Antibody Fv variants against an Enterobacterales toxin

The target is a toxin from Enterobacterales, or possibly one domain of it.

Target sequence: MYKLSELADEDIYNIASYTIRHFGVTQAKLYHENLAKVFELLAKNPELGAECNWICSDIRRFQYKKHGIYYITLSNDILISRVLHQSIDIDVQDFPEHE

Starting Fv: VH: QVQLQESGPGLVKPSQTLSLTCSFSGFSLSTSQVGVGWIRQPSGKGLEWLAYIEYNDDKHYNPSLKSRLTISKDTSKNQVSLKITSVTAADTAVYFCARTEWEFYAYWGQGTLVTVSS VL: DIQMTQSTSSLSASVGDRVTITCRASQRVNAFLAWYQQKPGKAVKLLIYFGKLLESGVPSRFSGSGSGTDYTLTISSLQQEDFATYFCQQTNSYPWTFGQGTKLEIK

Predicted starting complex, target first:
Amino acid sequence: MYKLSELADEDIYNIASYTIRHFGVTQAKLYHENLAKVFELLAKNPELGAECNWICSDIRRFQYKKHGIYYITLSNDILISRVLHQSIDIDVQDFPEHE
Amino acid sequence: QVQLQESGPGLVKPSQTLSLTCSFSGFSLSTSQVGVGWIRQPSGKGLEWLAYIEYNDDKHYNPSLKSRLTISKDTSKNQVSLKITSVTAADTAVYFCARTEWEFYAYWGQGTLVTVSS
Amino acid sequence: DIQMTQSTSSLSASVGDRVTITCRASQRVNAFLAWYQQKPGKAVKLLIYFGKLLESGVPSRFSGSGSGTDYTLTISSLQQEDFATYFCQQTNSYPWTFGQGTKLEIK
């Protein structure tokens, strides 16, 4: 089971908008469906992501295609904190509080 | 069912161009974020990764052979092709095509033997 | 390039034995590690992906472990049909690379 932060929802929306503009609606739908499968994979296997404690306590990062998926483990699920393009400067990004 | 099958010339003379085709069924490169790659195995030796083409036409080559390799796809025919220019006896191998899932080769063809001999 | 090393090229064991096959990467591969089984006359088969996840249809006696640079494939109770060559592969960085292979022979 996984949950999306508000910032992660915005990240995913922006990825979809970019993909539509450059590759069309069909490719955007495919990428969005694959992201959802990645989130399910991480929810079942939270240890797959590398620890990124220098960003926030208990945060992990999993690279998928050109995006880093940042998440934390909750008691029975995970919270997807951010979905950021690999070229983005992590130091200037906001990450949500643990919830 | 996902299936892949390699086809090639069997015998090629040195200095010629080797052309291989991977025909597949059970998926399309336009419907998911998958790719098709080529791997070869000389007799009694290990696996050597050659090239990989993704659904969005991104292409990746083994740098030791990059100047000789060309990978392409024809989505309408469900085919991926590999060309290797200026072949030598060192290119004699069984050639496999395979499709990724999660960036791992989950589905492989049976392989096709190519012999480079004068 | 990331070099994958399987230090053992051939391994002999008996049915029922616990067998481990090792694979070392020259750099961290961040769980982008697979194990494949190759038998003569058959298509290559994916056994383990993401270092430890079992591919659908693969018997539960196969398992993967490890992290960073050091990975292992374990067969908990060797069966006659497990007689094959086993390859590791990394997909963390291009070019994707395979280990040299380990041939498992049954005594």

The site combines a helical face of the target, from T26 to L41, with loop residues between N45 and A50 and a strand, F62 to Y64, that leads into K65 and K66. Binder residues carry the prefix VH or VL and are numbered sequentially along each chain. All structures and binding effects described here are computed, not measured. Each round mutates the best design so far, called the parent sequence, and is compared with it.

Round 1. The variant with VH S32->F and VH Q33->D shows far poorer predicted binding. In the parent's CDR-H1, VH S32 grazes target L30 and N34, while VH Q33 rests against target Y31 and N34 and hydrogen-bonds to the latter. The variant cannot be placed reliably. A bulky ring or a carboxylate may fit badly against this helix, but their effects are not separated.

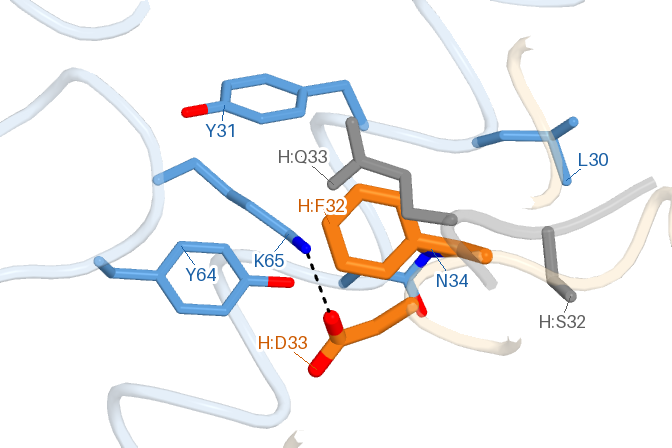
VH S32->F and VH Q33->D, with old side chains in gray, new ones in orange, and target L30, Y31, N34, Y64 and K65 in blue. In every panel, a dashed line is a polar contact in that particular model; the text follows the consensus of the predictions, so the two can differ.

Round 2. With VH Q33->M and VL A31->S, the Fv is predicted to be a better binder than the parent sequence. Methionine gives up the hydrogen bond to target N34, but its flexible, nonpolar side chain lies against target L30, Y31, N34 and K65. VL position 31, in CDR-L1, only brushes target L48 before and after. Either mutation could account for the gain, and both are carried forward.

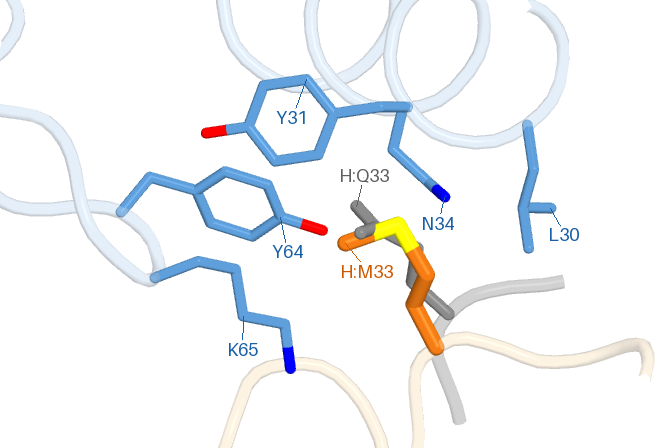
VH Q33->M with target L30, Y31, N34, Y64 and K65.

Round 3. Against the target, the form with VH E54->L and VH Y55->W is predicted to perform far worse than the parent sequence. These CDR-H2 residues make only light contact in the parent, VH E54 with target K65 and VH Y55 with target Q27. No dependable complex emerges for the variant. Removing a negative charge near the lysine or enlarging the aromatic ring could be responsible.

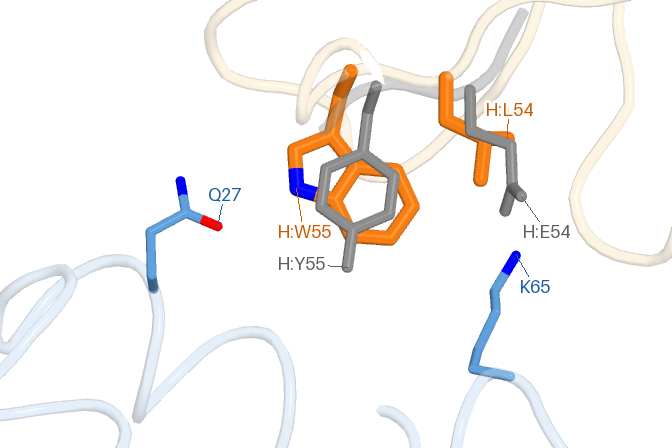
VH E54->L and VH Y55->W, laid onto the parent's pose, with target Q27 and K65.

Round 4. With VL K52->N included, the binder is expected to underperform the parent sequence by a wide margin. VL K52, in CDR-L2, forms a salt bridge with target E47. Asparagine is shorter and neutral, and the variant has no well-defined binding position. Because this is the only mutation, the result suggests that the charge pair is an important anchor.

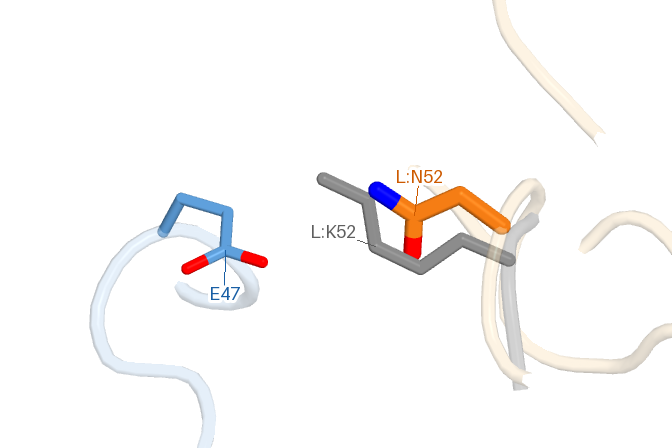
VL K52->N with target E47.

Round 5. The variant with VH E103->N and VL N30->Y shows essentially unchanged binding in the prediction. In CDR-H3, VH E103 only skims target K65, whereas asparagine hydrogen-bonds to it. In CDR-L1, the faint contact of VL N30 with target L48 gives way to tyrosine packing against target A50. VH Y55 also settles against target Q27. These added contacts bring no clear net benefit, and the parent is kept.

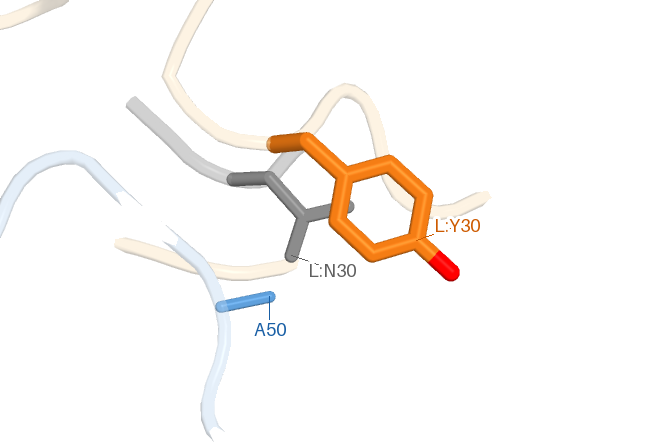
VL N30->Y with target A50.

Round 6. VH T31->I gives a binder predicted to be on par with the parent sequence. Threonine and isoleucine both make only marginal contact with target L30 from this CDR-H1 position. The side chain probably lies too far out for extra hydrophobic surface to matter, and the mutation is not kept.

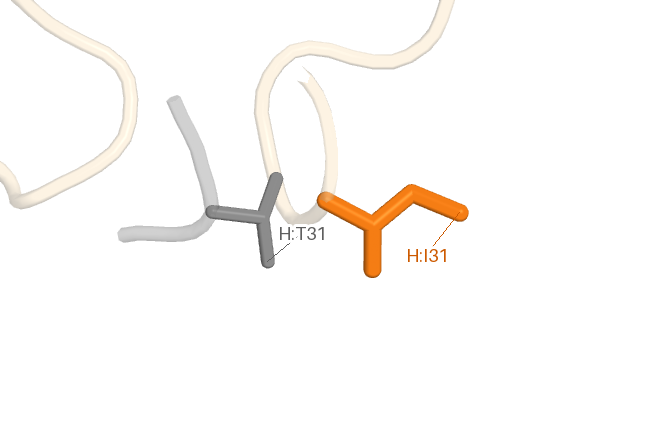
VH T31->I, with no target residue close enough to be drawn.

Round 7. The VH W102->V form performs far worse than the parent sequence in the prediction. The CDR-H3 tryptophan lies across K37, V38 and L41 on the target helix, and with valine the Fv cannot be positioned with confidence. A small branched side chain probably cannot cover the nonpolar surface that the broad indole ring spans.

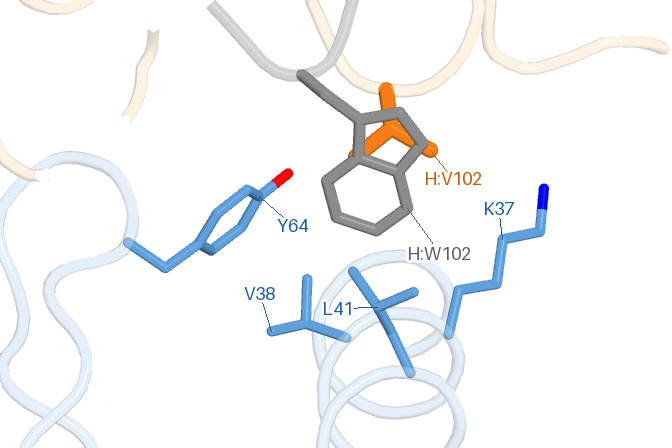
VH W102->V with target K37, V38, L41 and Y64.

Round 8. With VL N30->D included, the binder is expected to outbind the parent sequence. Aspartate has nearly the same shape as asparagine and adds a negative charge. Both residues merely graze target L48, so the contacts do not explain the improvement. The mutation is carried forward alongside VH Q33->M and VL A31->S.

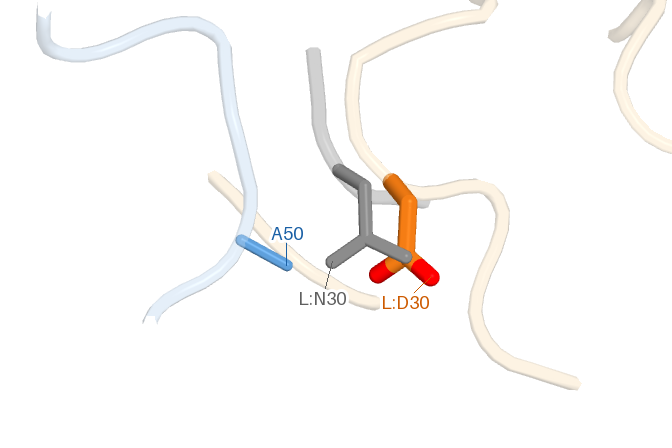
VL N30->D with target A50.

Round 9. The variant with VH Y55->L and VL L53->T shows much poorer computed binding. In the parent, VH Y55 leans on target L30 and VL L53, in CDR-L2, on target N45. The variant's placement is too uncertain to assign contacts. Both mutations shrink a packing side chain, and either or both may cause the loss.

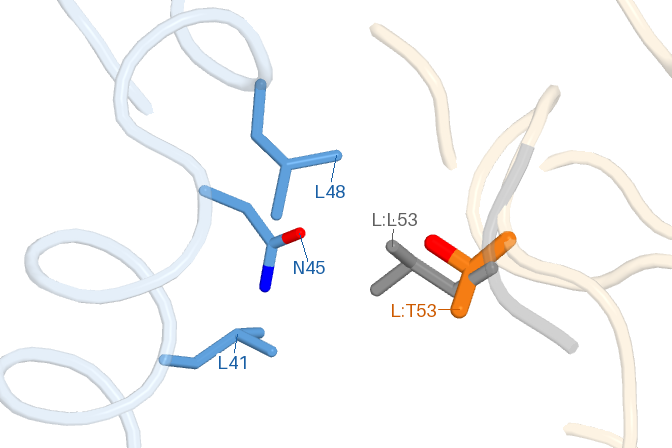
VL L53->T with target L41, N45 and L48.

Round 10. With VH M33->Q and VH N56->D, the Fv is predicted to be a better binder than the parent sequence. The restored glutamine keeps methionine's packing against target L30 and Y31. It also hydrogen-bonds to target Q27 and N34, to the backbone of target Q27 and Y31, and through its own backbone to target K65. In CDR-H2, VH N56 has no consistent contact, whereas aspartate just reaches the oppositely charged target K66. Elsewhere, the VH S30 backbone gains a hydrogen bond to target Q27, and VL D30 comes to rest on target A50. The polar network and the added charge may both help, but neither is tested alone. Both mutations are carried forward.

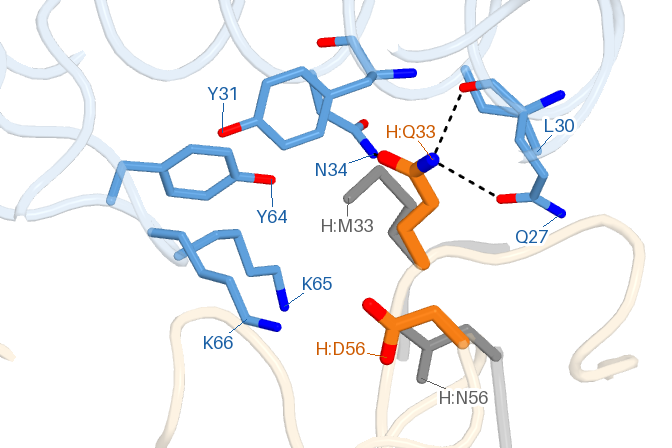
VH M33->Q and VH N56->D with target Q27, L30, Y31, N34, Y64, K65 and K66.

Round 11. Against the target, the VL F32->D form is predicted to perform worse than the parent sequence. The CDR-L1 phenylalanine sits against F62 and Q63 on the target strand, while aspartate makes no lasting contact. The salt bridge from VH E103 to target K65 and the hydrogen bond from VL S31 to the target L48 backbone also disappear. A small, charged group appears to be a poor substitute for ring packing here.

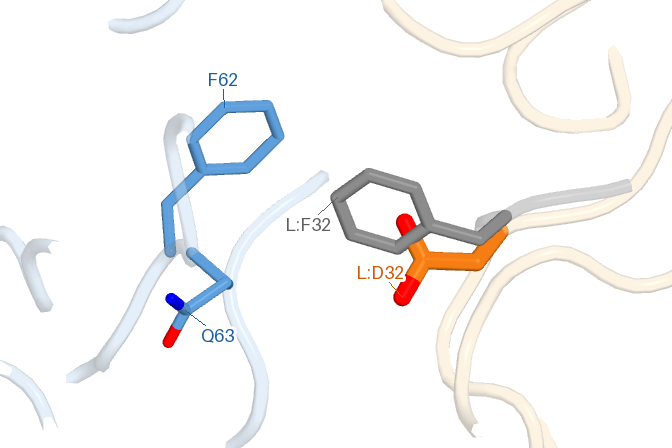
VL F32->D with target F62 and Q63.

Round 12. With VH E103->N and VL K52->N included, the binder is expected to fall far short of the parent sequence. The salt bridges to target K65 and E47, respectively, are lost, and neither asparagine holds a stable contact. VL S31 also loses its hydrogen bond to the target L48 backbone, and VL F32 its packing against target Q63. Round 4 suggests that the VL mutation could suffice for a loss this large.

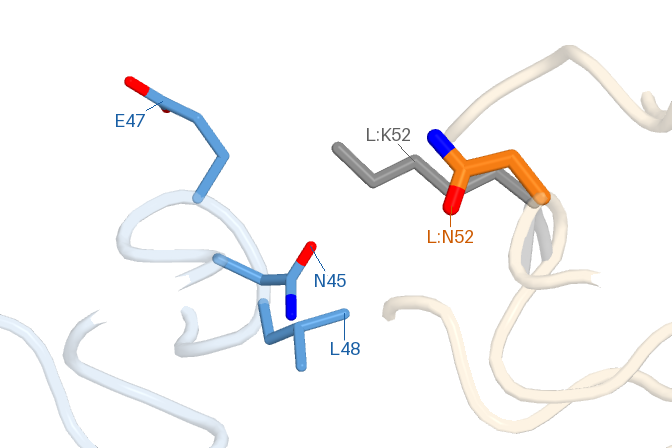
VL K52->N with target N45, E47 and L48.

Round 13. The VL F32->S variant shows poorer predicted binding. Serine gives up the packing against target F62 and Q63 and forms no steady contact in its place. Since a neutral residue loses ground here as aspartate does, the missing ring is a more likely common cause than charge.

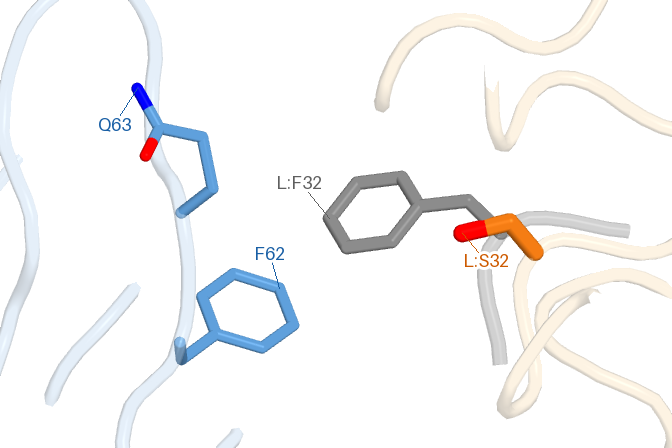
VL F32->S with target F62 and Q63.

Round 14. VH E103->Q leaves predicted binding about level with the parent sequence. Glutamine preserves the length of glutamate without its charge, and the salt bridge to target K65 fades to a glancing contact. This bridge therefore seems to contribute little, unlike the one to target E47. The parent is retained.

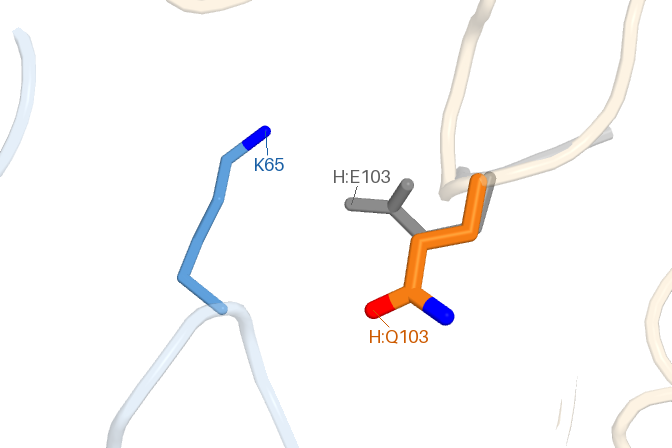
VH E103->Q with target K65.

Round 15. Against the target, the VL F50->I form is computed to perform far worse than the parent sequence. The CDR-L2 phenylalanine fits against a hydrophobic cluster of target L41, L48 and F62, and isoleucine keeps target L48 and F62 but loses L41. VL L53 now meets target L41 and VH D56 meets target F23, while VH W102 loses its packing against target K37. These shifts suggest that the flat ring helps seat the wider interface.

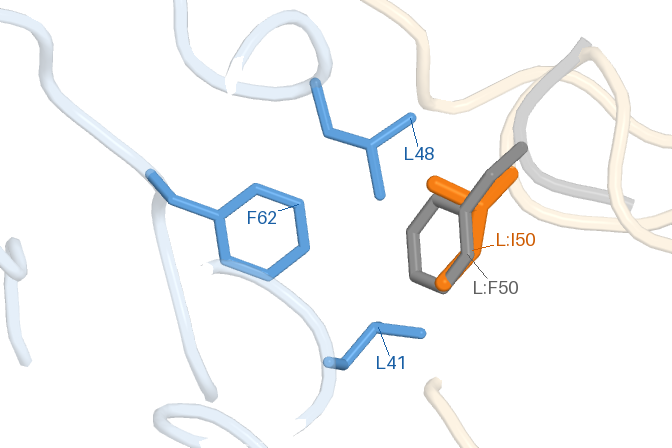
VL F50->I with target L41, L48 and F62.

Round 16. With VH S30->T and VL D30->S included, the binder is expected to underperform the parent sequence. In CDR-H1, threonine keeps the hydrogen bond to target Q27, which is made by the binder's backbone. VL D30 rests on target A50, whereas serine only brushes target L48 and A50. The visible change points to the VL mutation, although a cost from the VH mutation cannot be excluded.

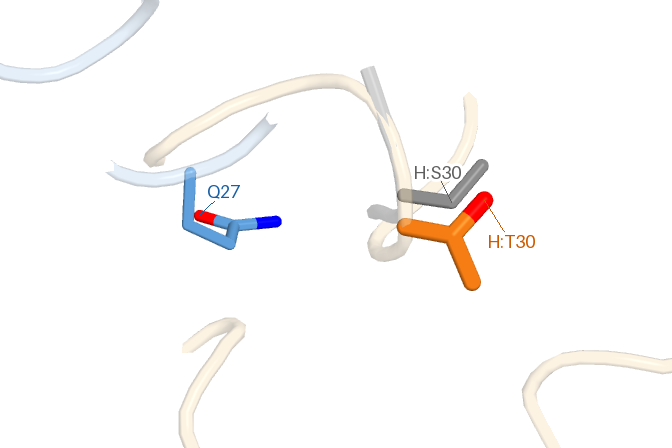
VH S30->T with target Q27.

Round 17. The variant with VH E103->Y and VL S31->N shows poorer modelled binding. Tyrosine trades the salt bridge for packing against target Y64 and K65 and a hydrogen bond to that lysine's backbone. Asparagine keeps serine's hydrogen bond to the target L48 backbone but no longer packs there. In CDR-H1, VH S30 loses its hydrogen bond to target Q27, and VH Q33 loses those to target Y31 and K65. The bulkier tyrosine may disturb this network, but the two mutations are not tested separately.

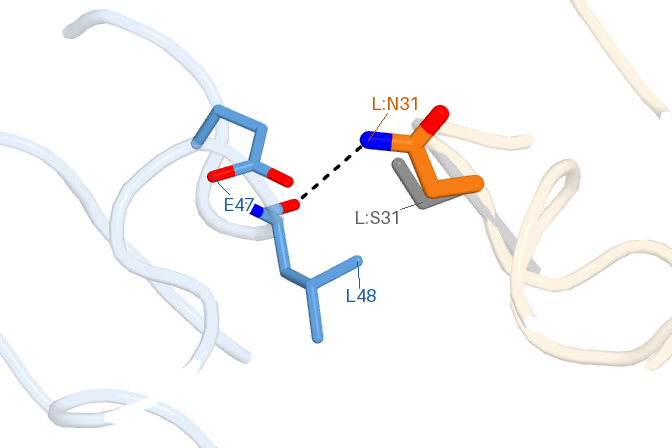
VL S31->N with target E47 and L48.

The best design overall is the one from round 10. It differs from the start by VH N56->D, VL N30->D and VL A31->S, with VH position 33 back at glutamine. Its predicted binding is far better than that of the starting Fv, and its interface is modelled with moderate confidence.

Final Fv: VH: QVQLQESGPGLVKPSQTLSLTCSFSGFSLSTSQVGVGWIRQPSGKGLEWLAYIEYDDDKHYNPSLKSRLTISKDTSKNQVSLKITSVTAADTAVYFCARTEWEFYAYWGQGTLVTVSS VL: DIQMTQSTSSLSASVGDRVTITCRASQRVDSFLAWYQQKPGKAVKLLIYFGKLLESGVPSRFSGSGSGTDYTLTISSLQQEDFATYFCQQTNSYPWTFGQGTKLEIK

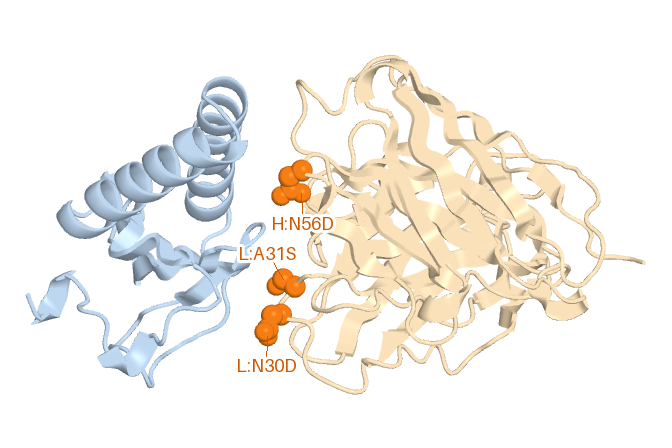
The whole final complex, with the target in pale blue, the binder in pale orange and side chains that differ from the start as orange spheres.

The predictions favor a binder that covers the target's nonpolar surface with aromatic rings: VH W102 on target K37, V38 and L41, VL F50 on target L41, L48 and F62, and VL F32 on target F62 and Q63. They also favor a long, positively charged side chain, VL K52, opposite target E47. Single mutations support each of these choices, as well as aspartate at VL position 30, though the reason for that last preference is unclear.

Evidence for other positions comes from paired mutations and is less specific. The favored combination has VH Q33 hydrogen-bonding along the target helix, a small polar VL S31 at the target L48 backbone, and acidic VH E54 and VH D56 near target K65 and K66, with VH Y55 and VL L53 retained. There is some freedom at VH T31, which tolerates isoleucine, and at VH E103, which tolerates glutamine. The predictions argue against replacing the aromatic anchors with smaller side chains, neutralizing the partner of target E47, or assuming that an added contact will strengthen binding.